The target is the phage tail assembly chaperone protein (E, or 41 or 14) from Pseudomonadota.

Target sequence: MADEAETTSNPKIRTVPLDTPIIRGETKIESIQLRKPGGGELRGISLVQLGQLQADALHTLIPRISIPPLTKPEAMALEADDLLACGIEIGDFLLQNRRRTAAPEQ

Starting nanobody, numbered sequentially along the chain: QVQLQESGGGLVQAGDSLRLSCAASGRTDGIRAMGWFRQAPGKEREFVAASSLIAMYADSVKGRFTISRNNAKNTVYLQMNSLKPEDTAVYYCVASENGSAALRRRESEFDYWGQGTQVTVSS

Computed backbone of the complex, before any changes:
């Protein structure tokens, strides 16, 4: 009873279904997963631009953290709605400590 | 499992304001988006507003309604100003574990639904 698994909602991975699948020859990628980026994966990316969901920042980051790994051309070809959906999930990674353990809430 | 409890509905006159509240309880640390749909009698359910990293509004309420959140309380609010008779509907609180649900604005993006609160705007 008290052992229910209600704590499973904090993955370091977010799944983004794609409304426009990525085509690789005969294969369709209909969703991707995005990992929480490590600091090294943010190298060369303006955190301000990333927090503003700027397309250049997203196009640079997504290939580094997507599963399966997208190429830069594939990331740049994402339709606007799918790109922004990725951006929102990335933004949630950048702000997730505010929701549970950010220092001001401790 | 997440439970959503709406409050703040009622009967008002055209031009009045009303503020809806919705509190989430249960397993809430995974909630990334919260928002509102509404259904007028005999009509399809329609998106009203949702908040995540971004806030999105239906065109029919833009400029009149404002969505806000208190993340520490897992509560979303809908401030409804300049109400019109066409705003009469049952308003449903919704939530999703994906922040992008606010962008996509489809019923299928929201897995958690409240029971609804009636808003009636008379002439």
């Amino acid at each position: 009873m008290a052992d229910e698994a209600e704590t499973t909602s904090n993955p370091k991975i977010r799944t983004v279904p794609l409304d426009t699948p990525i085509i690789r020859g005969e294969t369709k990628i209909e969703s991707i997963q995005l990992r929480k980026p490590g600091g090294g994966e943010l190298r060369g990316i303006s955190l301000v631009q990333l927090g503003q969901l700027q397309a250049d920042a997203l196009h640079t980051l997504i290939p580094r953290i997507s599963i399966p790994p997208l190429t830069k051309p594939e990331a740049m070809a994402l339709e606007a709605d799918d790109l922004l959906a990725c951006g929102i999930e990335i933004g949630d990674f950048l702000l997730q400590n505010r929701r549970r353990t950010a220092a001001p809430e401790q | 499992q997440v439970q959503l409890q709406e409050s703040g509905g009622g009967l008002v006159q055209a031009g009045d304001s009303l503020r809806l509240s919705c509190a989430a309880s249960g397993r809430t640390d995974g909630i990334r988006a919260m928002g509102w749909f509404r259904q007028a009698p005999g009509k399809e359910r329609e998106f009203v507003a949702a908040s995540s990293l971004i806030a999105m509004y239906a065109d029919s309420v833009k400029g009149r309604f404002t969505i806000s959140r208190n993340n520490a309380k897992n509560t979303v609010y809908l401030q409804m100003n300049s109400l019109k008779p066409e705003d009469t509907a049952v308003y449903y609180c919704v939530a999703s574990e994906n922040g992008s649900a606010a962008l996509r604005r489809r019923e299928s993006e929201f897995d958690y639904w409240g029971q609804g609160t009636q808003v009636t705007v008379s002439s």

Every effect described here rests on how a structure prediction model rates the interface, so structures and outcomes alike are computed rather than measured.

Trial 1 makes the nanobody swaps R27->S, R32->Y, I54->V and N98->H, and predicted binding is about the same. In CDR1, S27 gives up contact with target T7, while Y32 removes a positive charge beside target R14 and trades target D92 for R99. V54 in CDR2 still meets target I88, and H98 in CDR3 hydrogen bonds to the backbone of target T15. Gains and losses may cancel as the binder repositions. The starting design stays.

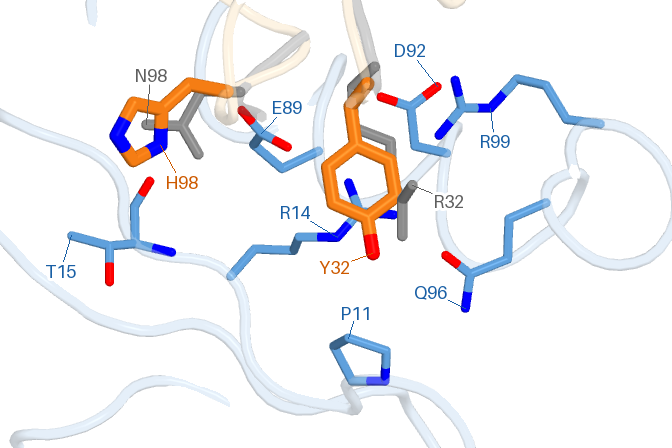
R32->Y and N98->H near target R14, T15, D92 and R99, with old side chains gray, new ones orange and target residues blue. These views use one predicted model apiece and draw its polar contacts as dashes; the discussion ignores those that don't recur across predictions.

Trial 2 combines D29->W, R32->E, S100->R and R106->Y, and the modelled interaction gets weaker. The swaps remove two CDR3 side chains that engage target acids: S100, hydrogen bonded to E89, and R106, salt bridged to D19. Either loss could matter, but the variant cannot be placed reliably, so its contacts are unknown.

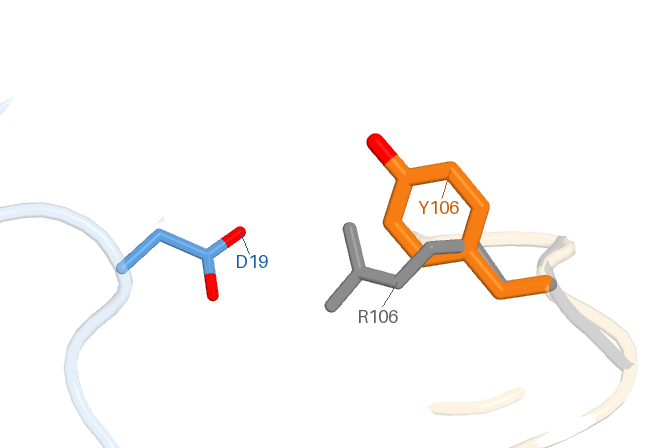
R106->Y beside target D19, with the variant overlaid on the earlier design's pose.

Trial 3 tries A55->T in CDR2, which is computed to be favorable. Neither alanine nor threonine keeps a contact with the target, so local contacts do not explain the gain. Binder N98 now rests against target E89, suggesting an indirect effect. This becomes the best design so far.

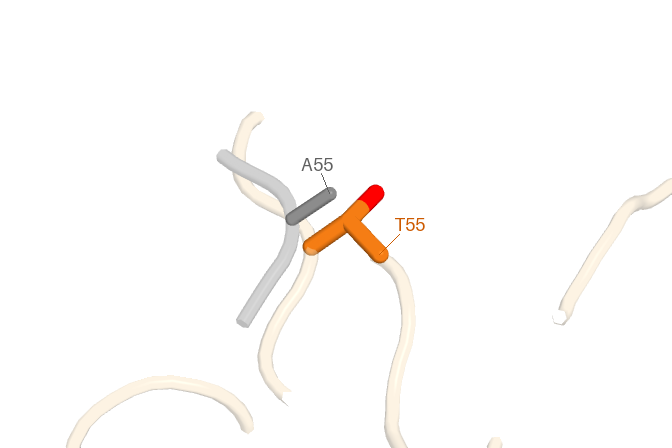
A55->T, with no target residue close enough to be drawn.

Trial 4 adds D29->E, N98->Y, R104->M and R106->K, and predicted binding is far weaker. In the best design so far, binder D29 pairs with target R100, and binder N98 bonds to the target's T15 backbone. R104 in CDR3 engages target D19, D81, D82 and the P17 backbone, with binder R106 also reaching D19. Methionine cannot make those salt bridges, a plausible cost, though the variant has no dependable structure to check.

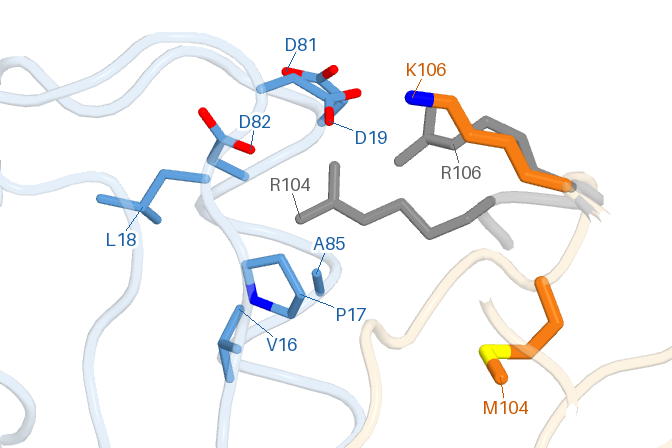
R104->M and R106->K near target P17, D19, D81 and D82, overlaid on the earlier design's pose.

Trial 5 makes the CDR3 swap G99->A, which is expected to enhance affinity greatly. Alanine keeps the backbone hydrogen bond to target E89 and adds contact with target D92. The binder resettles: its R32 goes from resting against D92 to forming a salt bridge, and its N98 loses packing with E89. The methyl group may both fill a small space and steady the loop. A99 is carried forward.

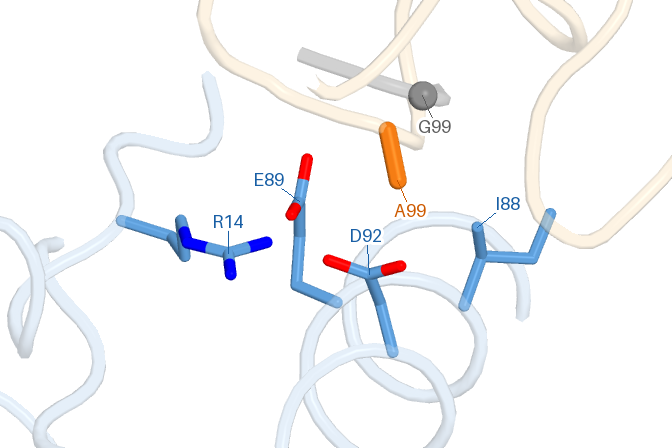
G99->A with target R14, I88, E89 and D92.

Trial 6 tests N98->T, and the swap is expected to hurt. Asparagine hydrogen bonds to the backbone of target T15, on a strand, whereas threonine only grazes target T15 and E89. The shorter, branched side chain probably cannot reach far enough to keep that bond.

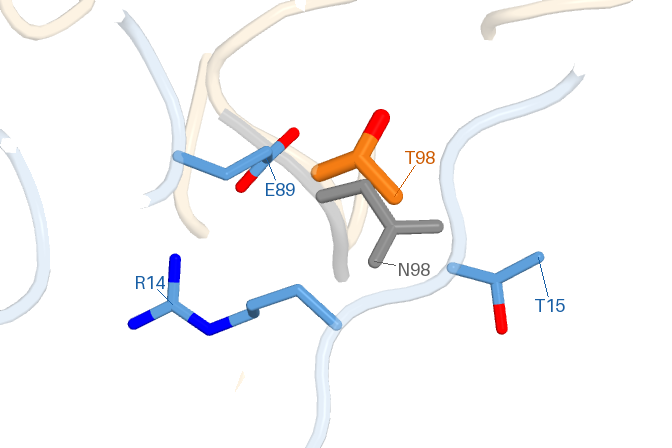
N98->T beside target R14, T15 and E89.

Trial 7 takes R32->Y alone, and the modelled interaction gets much weaker. Both side chains lie against target R14, but only arginine forms the salt bridge with target D92. That pairing appears to outweigh any repulsion from R14. The starting design lacks the bridge, which may be why trial 1 tolerates tyrosine.

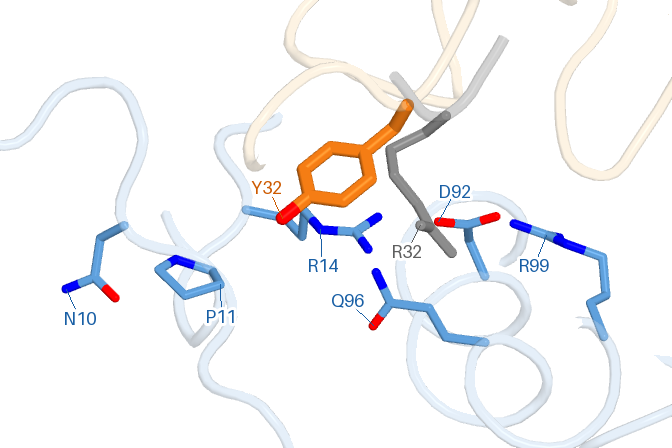
R32->Y among target P11, R14, D92, Q96 and R99.

Trial 8 brings S52->R, L53->W, N98->S and S100->T, a set computed to be strongly unfavorable. Beforehand, binder S52 has no lasting contact, L53 sits against target I88 and G91, N98 bonds to target T15, and S100 fits against target A85, I88 and E89. Added bulk in CDR2 or branching at binder position 100 may disturb the fit to this helix, but the variant's placement is too uncertain to tell.

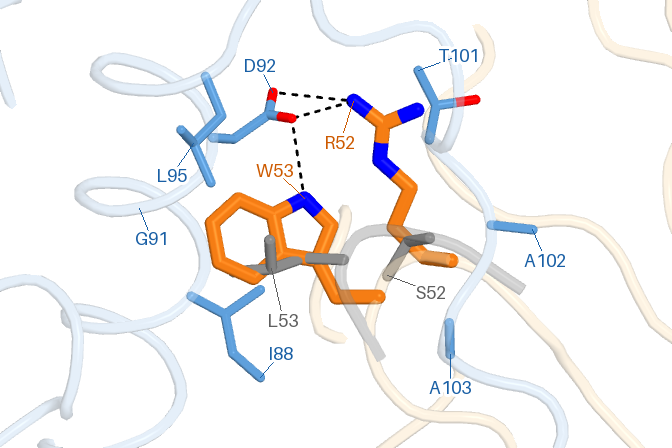
L53->W and S52->R near target I88, G91, D92 and L95.

Trial 9 pairs R32->Y with L53->M, and predicted binding is much weaker. In an altered pose, methionine keeps target I88 and G91 and also reaches D92 and the target's own L53. Y32 touches target R14 and R100 but loses the D92 salt bridge. Since tyrosine alone is already costly, methionine's effect is unclear, beyond failing to rescue it.

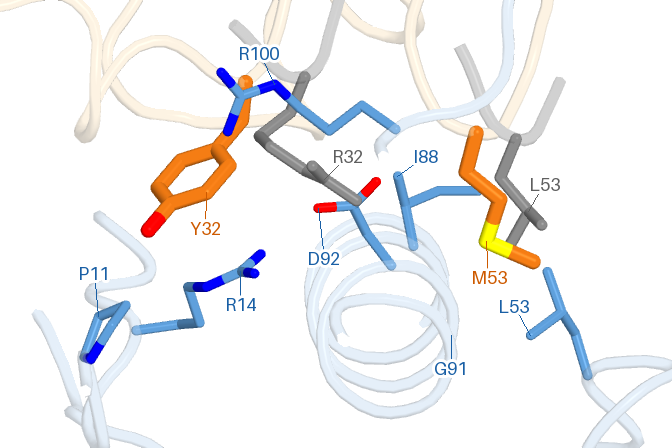
L53->M and R32->Y with target R14, L53, I88, G91, D92 and R100.

Trial 10 introduces S100->D, which is expected to reduce affinity sharply. Serine hydrogen bonds to target E89 through both backbone and side chain. Aspartate would replace a hydrogen bond donor with a negative charge beside that glutamate. Repulsion is the likely cause, although the model finds no trustworthy arrangement for the complex.

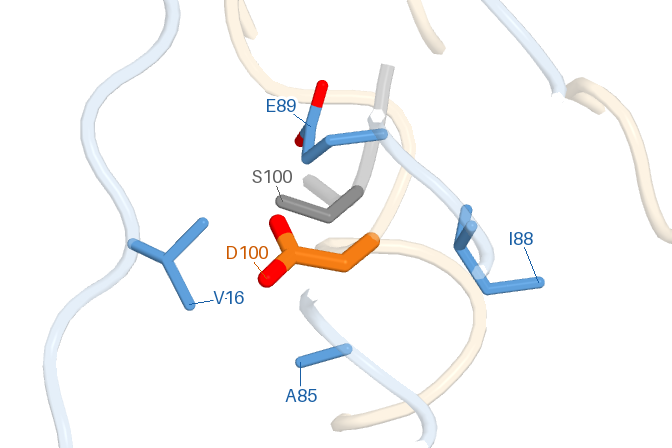
S100->D near target V16, A85, I88 and E89.

Trial 11 combines T28->I, E97->L, N98->T and S100->H, and predicted binding is stronger. H100 keeps serine's packing and its hydrogen bonds to target E89, and also reaches target V16. T98 trades the bond to target T15 for contact with E89, L97 only brushes the target, and I28 stays clear of it. Binder R104 loses its bridge to target D19. Histidine, a hydrogen bond donor with more surface than serine, is a plausible contributor, but is not tested alone. All four swaps are kept, including N98->T, which is computed to be unfavorable by itself.

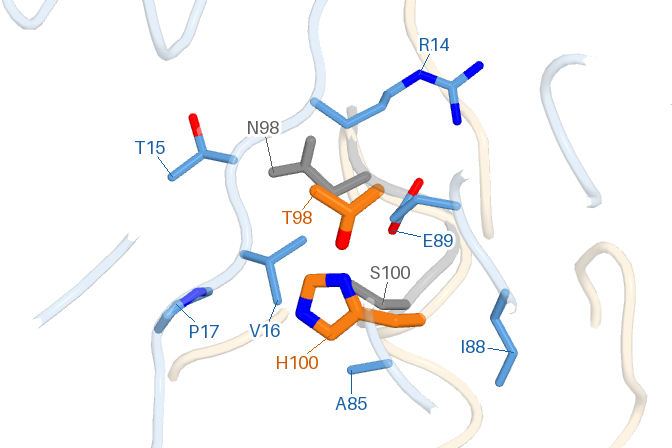
S100->H and N98->T with target T15, V16, A85, I88 and E89.

Trial 12 applies D29->E, G30->S, L97->I and A99->P, which together are expected to hurt badly. The first three new residues make no lasting target contact. Proline lies against target E89 and D92 but has no backbone NH, and alanine's hydrogen bond to E89 disappears, possibly the main cost. As the binder moves, its R32 loses packing with target R14 and its H100 with target V16. New salt bridges from binder R104 to target D19 and D81 do not compensate.

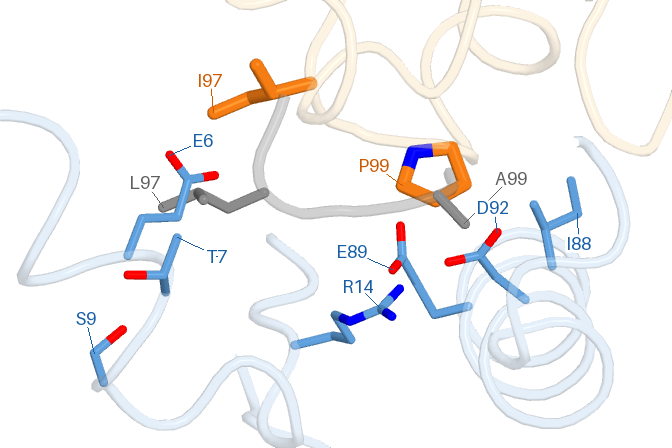
A99->P and L97->I near target S9, R14, I88, E89 and D92.

Trial 13 makes the CDR3 swaps R105->Q and E109->G, and the modelled interaction gets stronger. Position 105 has no stable contact before or after, and glycine drops a faint contact with target P17. The binder adjusts its position, and its L103 leaves target A85. These contacts do not explain the gain, which might come from loop shape. Both swaps enter the best design so far.

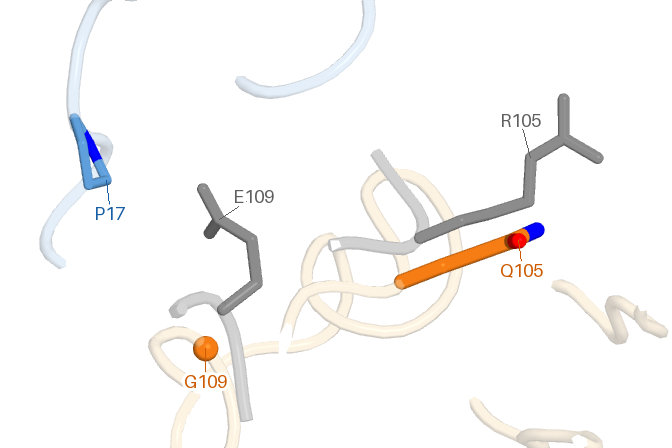
E109->G and R105->Q with target P17.

Trial 14 tries I31->K, R32->Y, T55->K and R104->K, and the result is computed to be highly unfavorable. K31 and K55 make little or no contact. Y32 hydrogen bonds to target R14 and Q96 but forfeits the D92 salt bridge. K104 pairs with target D19 in place of D82 and the P17 backbone. The loss of either arginine could be responsible; lysine keeps the charge but lacks arginine's broad array of donors.

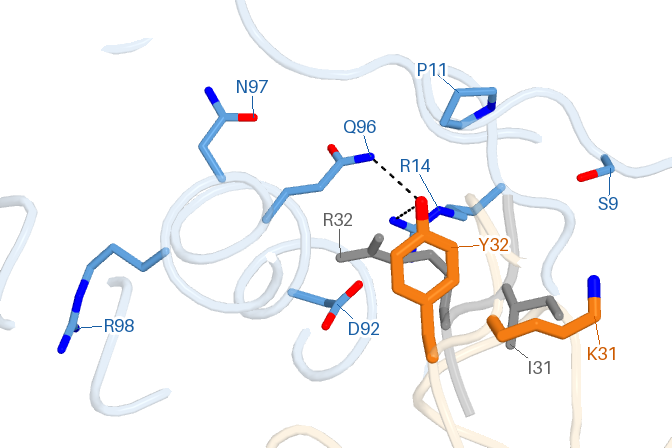
R32->Y and I31->K near target P11, R14, D92 and Q96.

Trial 15 pairs R32->H with R106->H, and predicted binding is weaker. H32 hydrogen bonds to target R14, D92 and R99, while H106 no longer holds target D19. Histidine is shorter than arginine and mostly neutral, and its hydrogen bonds apparently do not make up for the lost salt bridges to D92 and D19.

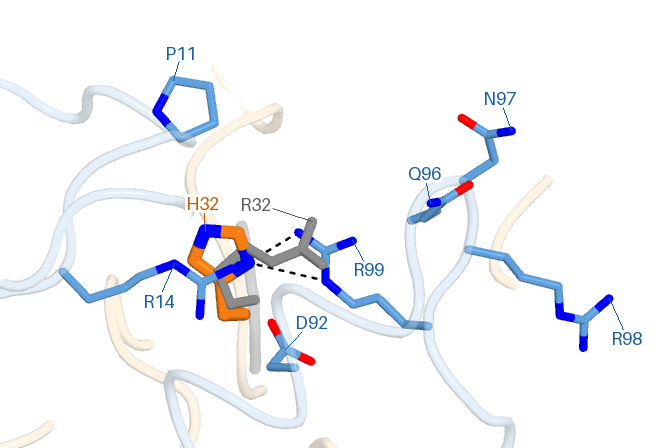
R32->H among target R14, D92, Q96 and R99.

Trial 16 tests R104->W, which is expected to reduce affinity greatly. Arginine links the target's P17 backbone and D82, whereas tryptophan brings a bulky, uncharged ring to this acidic patch. No reliable complex emerges, but this single swap supports the inference that losing R104 also contributes in trials 4 and 14.

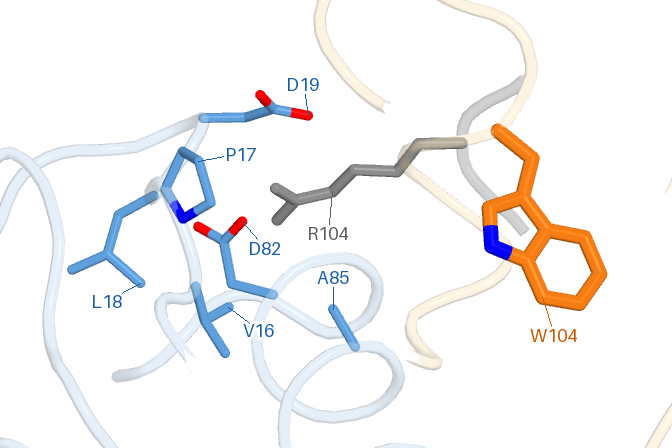
R104->W near target P17, D19, D82 and A85, overlaid on the earlier design's pose.

Trial 17 brings L53->Y, L97->V, L103->I and R106->T, and the modelled interaction gets far weaker. With the binder displaced, Y53 adds contact with target D92 and a hydrogen bond to the target's I88 backbone. V97 stays peripheral, I103 keeps target L84 and I88, and T106 loses the salt bridge to target D19. That bridge is the most visible loss, though the swaps cannot be separated.

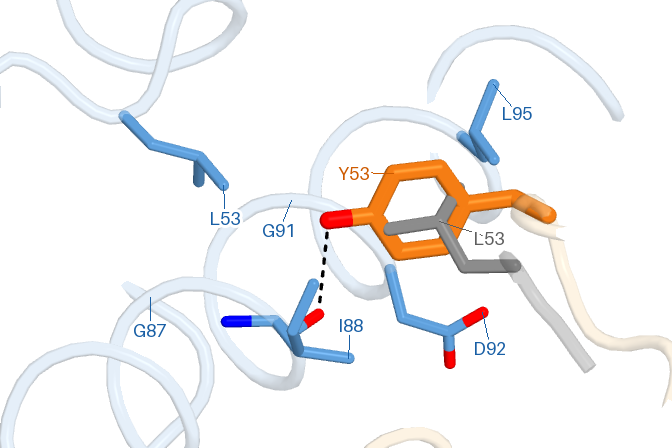
L53->Y against target I88, G91, D92 and L95.

Trial 18 combines R32->Y and L97->I, and predicted binding is far weaker. Y32 leaves target R14 and D92 for Q52, and I97 skims target R98 instead of T8, S9 and R14. Such different neighbors suggest that the binder loses its orientation, perhaps for lack of the R32 salt bridge.

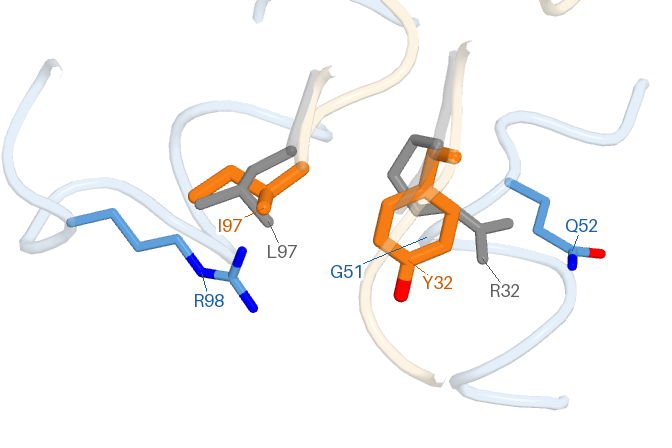
R32->Y and L97->I near target G51, Q52 and R98, with the old binder overlaid on the new pose.

The best design overall comes from trial 13 and carries T28->I, A55->T, E97->L, N98->T, G99->A, S100->H, R105->Q and E109->G. Its predicted binding is far stronger than that of the start, and its interface is modelled with confidence.

Final sequence: QVQLQESGGGLVQAGDSLRLSCAASGRIDGIRAMGWFRQAPGKEREFVAASSLITMYADSVKGRFTISRNNAKNTVYLQMNSLKPEDTAVYYCVASLTAHAALRQRESGFDYWGQGTQVTVSS

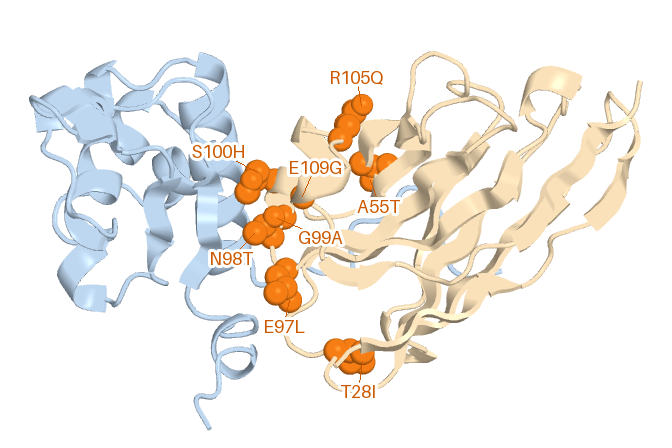
The whole final complex, with the target pale blue, the binder pale orange and side chains that differ from the start as orange spheres.

The predictions favor a binder that covers the target's helical face from L84 to L95 and anchors arginines on nearby acids. Binder R32 pairs with target D92, R104 with target D82 and the P17 backbone, and R106 with target D19. Single swaps support R32 and R104, while the case for R106 rests on combined swaps. Binder leucines supply the nonpolar cover, L53 over target I88, G91 and L95, and L103 over target L84 and I88. Framework N71 adds contact with target R99.

Around target E89, the predictions favor alanine at binder position 99, with its backbone free to hydrogen bond, and a donor such as histidine or serine at 100. They disfavor aspartate at 100, tryptophan at 104 and, once the D92 bridge has formed, tyrosine at 32. Proline at 99 and large aromatics at 53 also warrant caution, though they appear only alongside other swaps. Extra contacts elsewhere do not offset the replacement of an anchoring arginine in these models, while positions off the interface, such as binder 55 and the pair 105 and 109, can still improve predicted binding.